# Fitting a minibinder to an ArpU family regulator

How can a small helical protein hold a surface that mixes charge, hydrocarbon and exposed backbone? That was the problem posed by this site on an ArpU family phage packaging/lysis transcriptional regulator from Limosilactobacillus. Acidic side chains lay among nonpolar patches and loops, and any polar group a binder covered would need a partner to replace the water it lost.

The target sequence, possibly one domain of the protein: MEQLTIFDNHIDREATIHKVKQFFEEYPRIVRLARRDNTGLSSPRMDGMPRGSNYGNSVERRLVQSIYAKQVVRETSEAINACDEFSKVVLRDLYLYGWSDKKTIRNIGYSESQYYHHVKPRALLEFAELYMLESLQAFKTKKQF

The starting minibinder, 63 residues long: MSESFLASFYRFVRDVLRKFFRSLLKRLIQNPSSRDNEPILREIERVRELWQRFVRAFRRLAQ

The two are predicted to dock like this:
Amino acid sequence: MEQLTIFDNHIDREATIHKVKQFFEEYPRIVRLARRDNTGLSSPRMDGMPRGSNYGNSVERRLVQSIYAKQVVRETSEAINACDEFSKVVLRDLYLYGWSDKKTIRNIGYSESQYYHHVKPRALLEFAELYMLESLQAFKTKKQF
Amino acid sequence: MSESFLASFYRFVRDVLRKFFRSLLKRLIQNPSSRDNEPILREIERVRELWQRFVRAFRRLAQ
């Protein structure tokens, strides 16, 4: 039995998978923010309102929120597309199409055991590796005894 | 080349590129209605491509 890859020796797999799952739990909300219509929010006259008014701040926050959300959606899609073929299919089916694990398993032709023990964890770890906007990879710390 | 060195090198490159990526995103956010954001968006795409190429190359070296 040969040694695992260097990533396996230094990556906290469980923590990384947890971070990726948390990211995707919030992802539908981010998609909604990215799709929100901001027509008229880019008015060049955002200043000049009385102090204490939140018109300009509210408009600015919504525009910033939308730009960030659009970039998260783009980077998520690009990271999925950069995964190997099986990981790409799993992530697309689960998180872009919103399919259940059972439906995804039927589509890819692996056994339930292979899917849960190997295919899905590998896909989540690969996504964490490729996603740029924040660190979803967790590394093992030195032992603290 | 030791396993610890390879992991440290990987983290260094990742941290440098992610820091640069975040600075580009910060510039995009600071000027949300600027029509000059196309160069910033292009640089974001270039950093992503560079990272993806690095990951692929590094995985081959680590095998």

All structures and binding effects described here were computed, and none was measured. Each variant was built from, and compared with, the best design up to that point, called the reference. Substitutions always refer to the binder, which presented two helices joined by a loop.

## Helix 2 and the target's charged helix

The substitution p.Arg48Glu, in helix 2, ranked far worse than the starting design. Binder Arg48 had formed a salt bridge with target Glu75 and rested against Glu78, despite the nearby positive charge of target Arg74. The variant could not be placed reliably on the target, so its contacts were unknown. Adding an acid beside two others was a plausible cause.

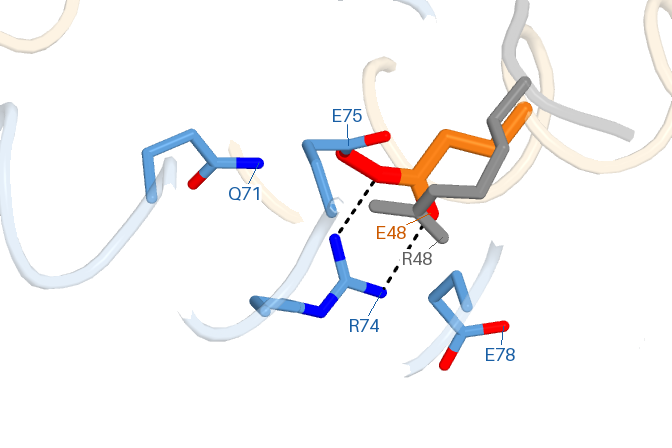
Close-up of p.Arg48Glu near target Arg74, Glu75 and Glu78, with the old side chain gray, the new one orange and target residues blue. These views use one predicted model apiece and draw its polar contacts as dashes; the text follows the consensus of the predictions, so the two can differ.

With p.Arg48Lys, predicted binding was greatly reduced, and the model again settled on no trustworthy arrangement. Lysine preserved the charge, so charge alone seemed insufficient. Arginine's longer reach and flat guanidinium group, which donates hydrogen bonds in several directions, may have mattered too.

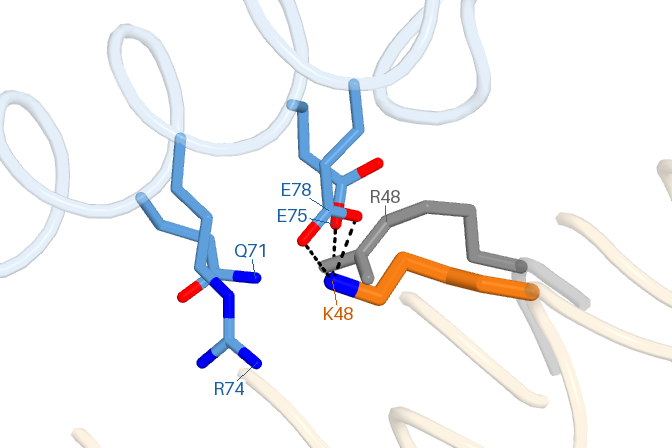
The p.Arg48Lys substitution with target Gln71, Arg74, Glu75 and Glu78.

The helix 2 pair p.Arg48His/p.Gln52Leu scored far below the reference. Histidine is shorter than arginine and mostly neutral, while leucine replaced a polar glutamine that had touched target Ala82. The complex was too uncertain to interpret, and the two effects could not be separated.

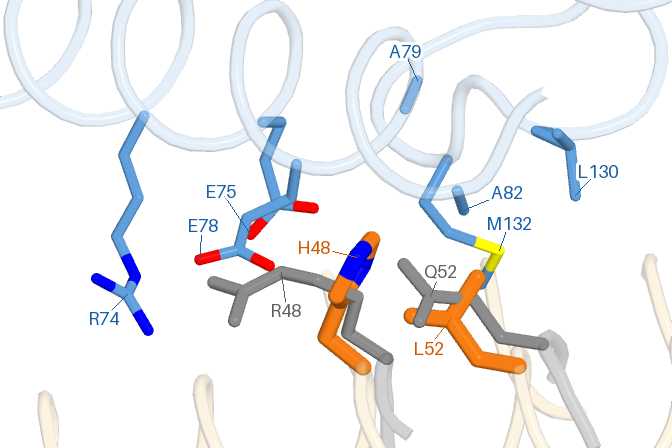
The p.Arg48His/p.Gln52Leu pair with target Glu75, Glu78, Ala82 and Leu130.

## The target's N-terminal and C-terminal loops

In helix 1, p.Ala7Arg came out ahead in the prediction and became the reference. The alanine had simply rested against target His10. Arginine formed a salt bridge with target Asp8 and a hydrogen bond to the backbone of Leu4. Further along the helix, binder Arg11 gained target Ile11 and Glu129, and binder Arg14 bonded to the Glu129 backbone. Some nonpolar contacts were lost, but the wider polar network apparently outweighed them.

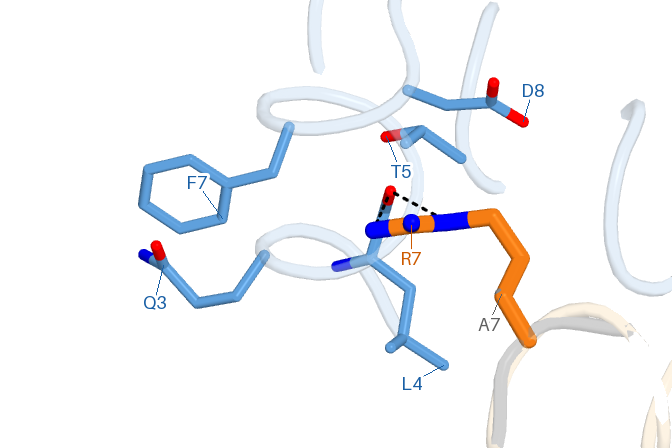
The p.Ala7Arg substitution near target Leu4 and Asp8, with the old binder laid onto the new pose.

Changing both helices with p.Arg14Gln/p.Arg48Lys gave what was expected to be a much weaker binder. Glutamine retained Arg14's hydrogen bond to target Gln137 but lost its salt bridge and backbone bond to Glu129. Lysine paired with target Glu75 and Glu78, giving up the hydrogen bond that Arg48 now made to Gln71, and the binder moved. Since lysine alone had already fared badly, the cost of glutamine remained unclear.

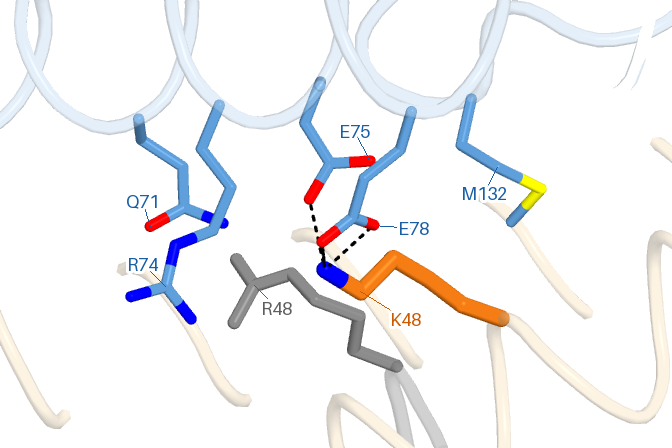
The p.Arg48Lys substitution beside target Gln71, Arg74, Glu75 and Glu78.

The helix 1 variant p.Glu3Arg/p.Arg18Pro ranked far worse. Position 3 went from no lasting contact to grazing target Ile6. Binder Arg18 had lain along the target's C-terminal loop, hydrogen bonding to the backbone of Tyr131, Met132 and Glu134, whereas proline touched only Met132 in a repositioned complex. Proline also disrupts helices, making it the likelier culprit, though it was not tested alone.

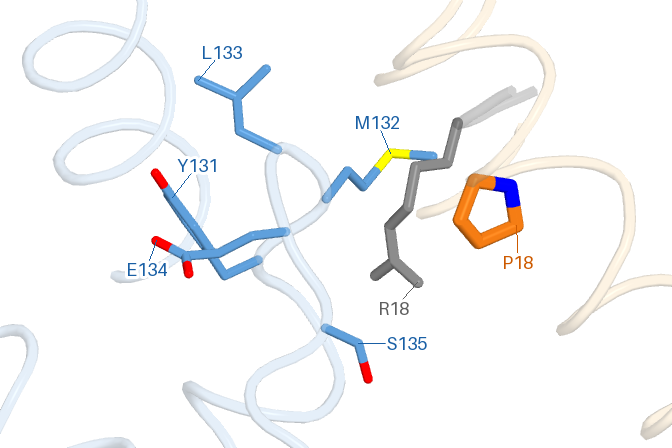
The p.Arg18Pro substitution beside the target segment from Tyr131 to Ser135.

Predicted binding fell sharply with p.Arg11Pro/p.Trp51His. In helix 1, Arg11 had linked target Asp8 and Glu129 through salt bridges and leaned on Ile11, while proline held nothing steadily. In helix 2, histidine kept the tryptophan's contact with target Met132 and added Leu130. The binder also changed position. Lost charge pairs, a distorted helix and a smaller ring could all have contributed.

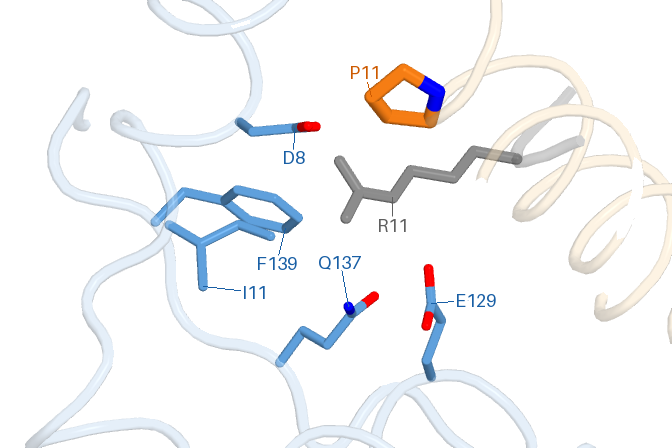
The p.Arg11Pro substitution with target Asp8, Ile11 and Glu129.

## Polar contacts along both helices

The helix 2 substitution p.Glu45Asp scored far below the reference. Glutamate had formed a salt bridge with target Arg74, which aspartate, one methylene shorter, only brushed. Distant bonds from binder Arg11 and Arg14 to target Glu129 also disappeared. The right charge seemed to need enough reach, and aspartate's lower helix propensity may have added to the cost.

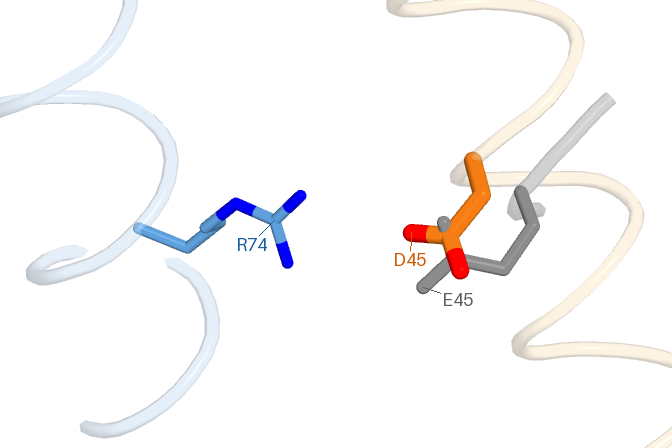
The p.Glu45Asp substitution opposite target Arg74.

Two turns further on, p.Gln52Met came out behind in the prediction. The reference glutamine had hydrogen bonded to target Glu78. Methionine lay against Glu78 and Ala82 but had no donor to offer the carboxylate, which suggested that nonpolar contact was a poor exchange here.

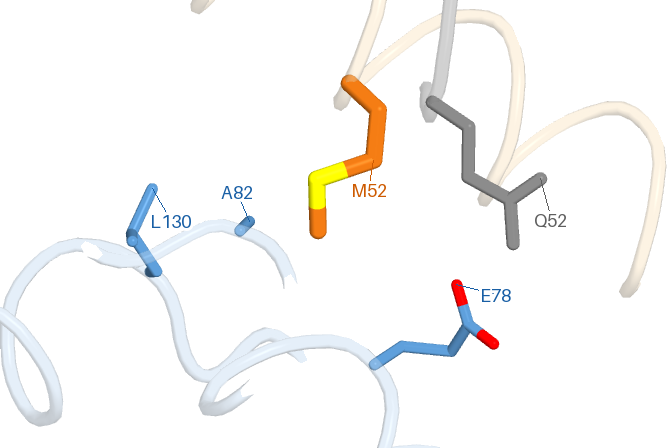
The p.Gln52Met substitution with target Glu78, Ala82 and Leu130.

Tried on the reference carrying Arg7, p.Arg48Glu ranked far worse. This time the contacts could be read. Glutamate kept the hydrogen bond to target Gln71 and replaced arginine's unfavorable closeness to Arg74 with a salt bridge, but it faced like charge at target Glu75. Pairing with Glu75 appeared more valuable than pairing with Arg74, which binder Glu45 already served.

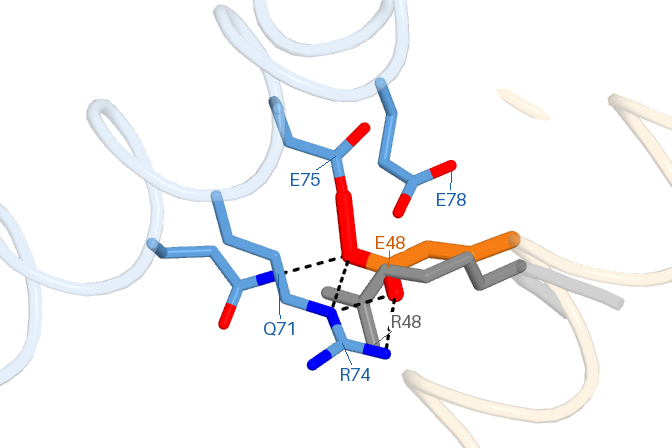
The p.Arg48Glu substitution among target Gln71, Arg74, Glu75 and Glu78.

For p.Tyr10Glu/p.Trp51Phe, predicted binding was reduced. Tyr10, in helix 1, had touched target Met1 and Glu129 and hydrogen bonded to the latter's backbone. Glutamate lost these contacts and brought negative charge close to Glu129, while neighboring binder Arg11 lost its salt bridges. Phenylalanine, in helix 2, kept target Met132 and added Leu130. The contacts pointed toward position 10, without isolating it.

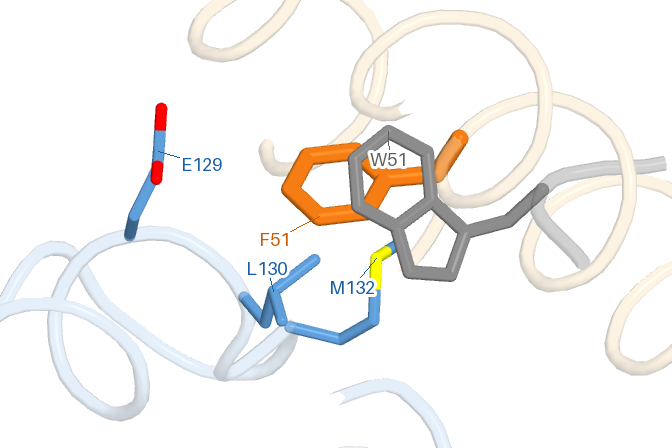
The p.Trp51Phe substitution near target Glu129, Leu130 and Met132.

The charge reversal p.Arg22Glu, in helix 1, was expected to make a much weaker binder. Arginine had hydrogen bonded to the backbone of target Leu133, and glutamate found no stable partner. A carboxylate cannot donate to a backbone carbonyl, and nearby target Glu134 may have repelled it.

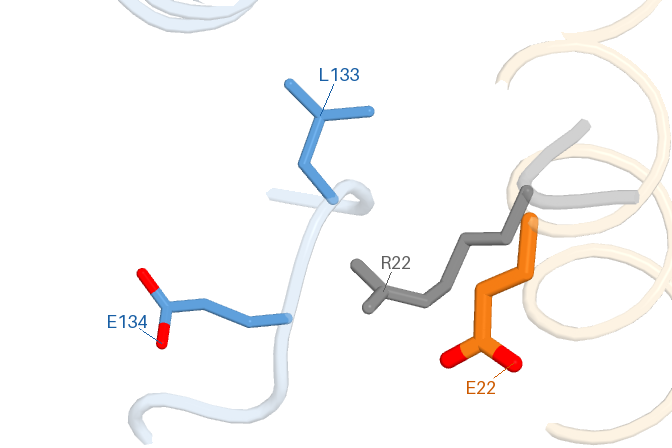
The p.Arg22Glu substitution beside target Leu133 and Glu134.

Combining p.Tyr10Asn/p.Arg59Lys put the design far behind in the prediction. Asparagine kept none of the tyrosine's contacts. Late in helix 2, Arg59 had paired with target Asp84 and Glu126 and bonded to the Ala82 backbone, whereas lysine paired with Glu126 and Glu129. The binder shifted and its Arg11 lost its salt bridges. Either substitution could have been responsible.

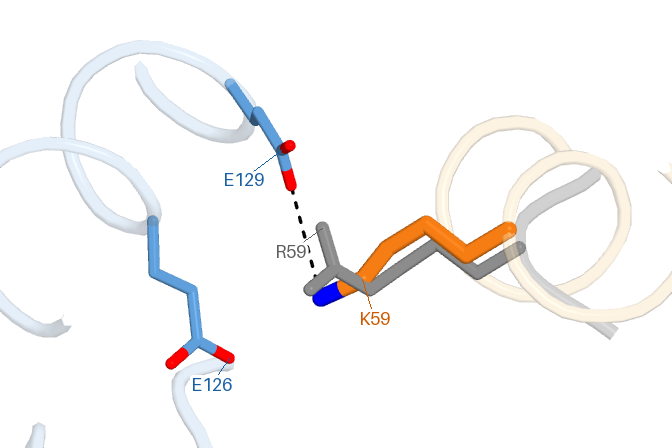
The p.Arg59Lys substitution with target Glu126 and Glu129, the old binder laid onto the new pose.

## The hydrophobic patch and the binder's loop end

With p.Ile29Leu/p.Leu41Ile, predicted binding was improved, and this variant became the reference. At the end of helix 1, isoleucine had touched target Val64 and Tyr68, and leucine reached Ile67 as well. Position 41, in helix 2, stayed clear of the target throughout. Binder Arg18 lost its bond to the target Glu134 backbone. Leucine's different branching may have suited the nonpolar patch, although an indirect effect of Ile41 could not be excluded.

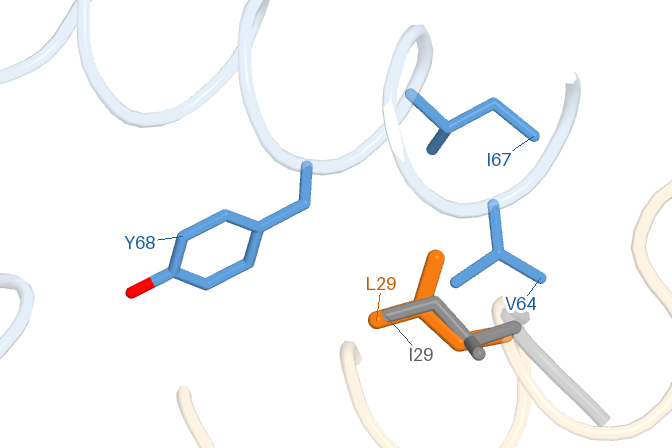
The p.Ile29Leu substitution against target Val64, Ile67 and Tyr68.

Back in helix 1, p.Arg11Ala scored below this reference. Alanine lost the salt bridges to target Asp8 and Glu129 and the contact with Ile11, and binder Tyr10 and Phe58 lost contacts near the target's N terminus. Because alanine suits helices well, the result suggested that the arginine side chain itself was useful.

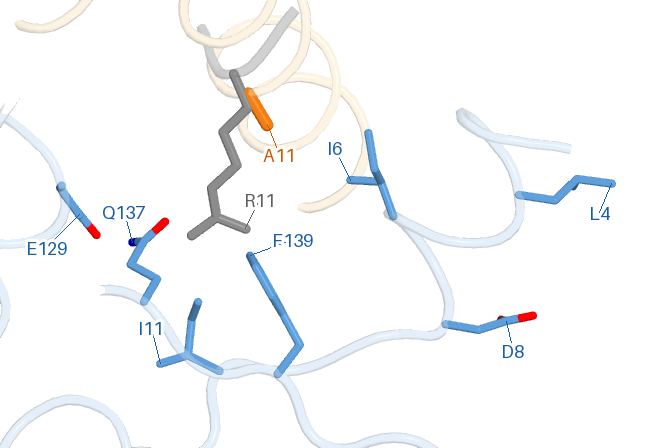
The p.Arg11Ala substitution with target Asp8, Ile11 and Glu129.

In the connecting loop, p.Pro32Arg ranked far worse. Proline had nestled against target Glu60, Leu63 and Val64. Arginine made no lasting contact, even with the glutamate, and the binder moved, losing contacts as far away as its Tyr10 and Arg11. The compact, rigid ring probably both fitted this surface and shaped the loop.

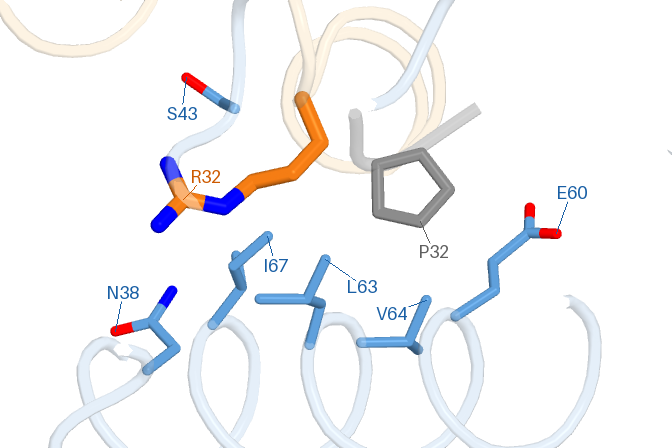
The p.Pro32Arg substitution near target Glu60, Leu63, Val64 and Ile67.

## Helix 1 and the region around target Glu129

The substitution p.Arg14Asp greatly reduced predicted binding. Arginine had engaged both the side chain and backbone of target Glu129, along with Gln137. Aspartate held none of these, and as the binder shifted, its Arg7 and Tyr10 changed partners. As with the earlier glutamine, the side chain lacked the length and positive charge that Glu129 seemed to call for.

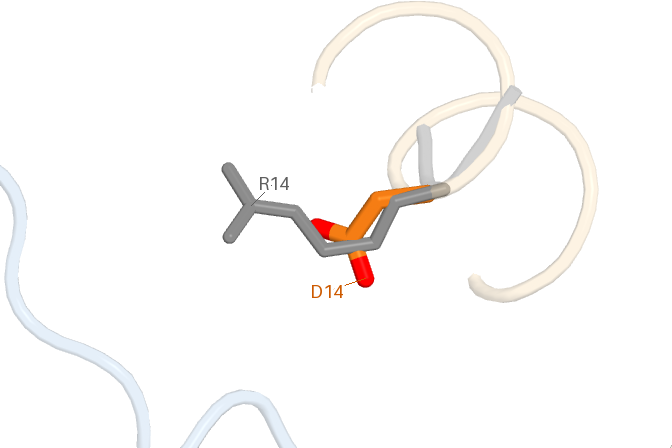
The p.Arg14Asp substitution, with the old binder laid onto the new pose and no target residue close enough to draw.

One turn along, p.Arg18Phe came out far behind in the prediction. The ring touched target Tyr131 and Met132 but could not reproduce arginine's hydrogen bonds to their backbone. Contact with target Leu133 through Ser135 vanished, and the binder settled differently. Consistent with the proline variant, this loop appeared to favor a long hydrogen bond donor.

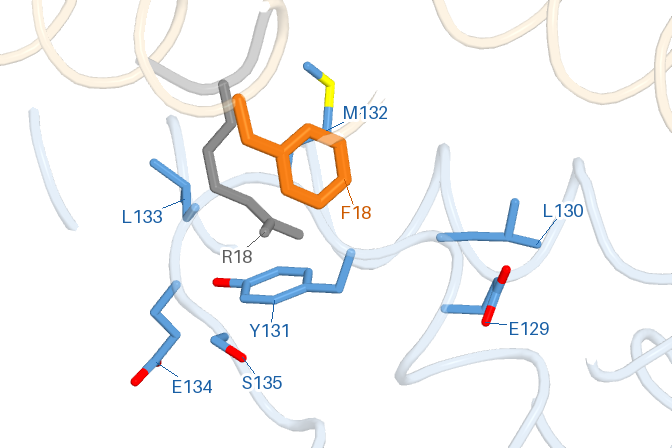
The p.Arg18Phe substitution along the target segment from Glu129 to Ser135.

The variant p.Arg11Phe was expected to be a weaker binder. Phenylalanine found target Phe7 but gave up Asp8, Ile11 and Glu129, while binder Tyr10 lost its bond to the Glu129 backbone. Like alanine and proline, it could not link the two acids, and an aromatic contact apparently did not compensate.

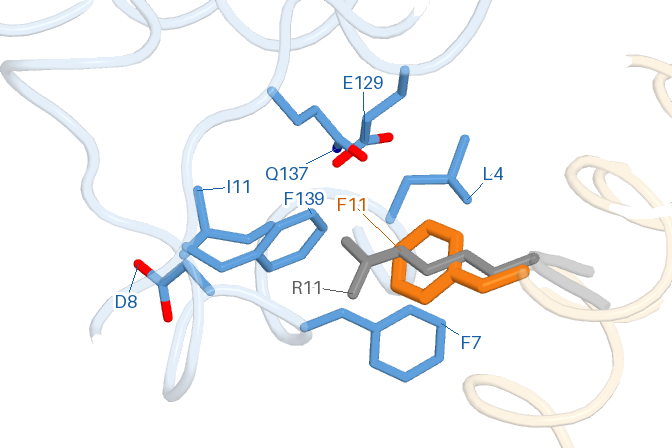
The p.Arg11Phe substitution with target Phe7, Asp8, Ile11 and Glu129.

## What this target wants from a binder

The best design carried p.Ala7Arg/p.Ile29Leu/p.Leu41Ile. It ranked far better than the starting design, and its interface was predicted with confidence.

Its sequence: MSESFLRSFYRFVRDVLRKFFRSLLKRLLQNPSSRDNEPIIREIERVRELWQRFVRAFRRLAQ

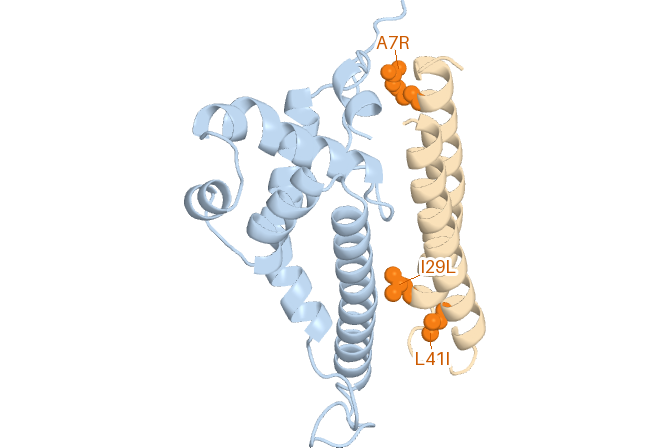
The whole final complex, with the target pale blue, the binder pale orange and side chains that differ from the start as orange spheres.

The predictions favored a row of arginines along binder helix 1. Arg7 reached the target's Leu4 backbone and Asp8, Arg11 linked target Asp8 and Glu129, and Arg14 held Glu129 and Gln137. Arg18 and Arg22 bonded to the backbone of the target's C-terminal loop. Single replacements cost more at 14, 18 and 22 than at 11.

On binder helix 2, the predictions favored arginine at 48 for target Glu75, a full-length glutamate at 45 for target Arg74, and a hydrogen bond donor such as glutamine at 52 for target Glu78. Binder Tyr10, Trp51 and Arg59 also sat in the interface, but they were changed only in pairs, so their individual value remained uncertain.

The target's patch of Leu63, Val64, Ile67 and Tyr68 favored nonpolar partners: proline at binder position 32 and leucine at 29, the latter tested only together with Ile41. Binder Leu25 and Leu28 also covered this patch but were never varied.

The predictions argued against acids facing the target's acidic residues, nonpolar groups in place of hydrogen bond donors, proline within helix 1, and arginine in place of the loop proline. Even keeping the charge, with lysine at 48 or aspartate at 45, carried a large predicted cost, so side-chain reach and shape appeared to matter alongside charge.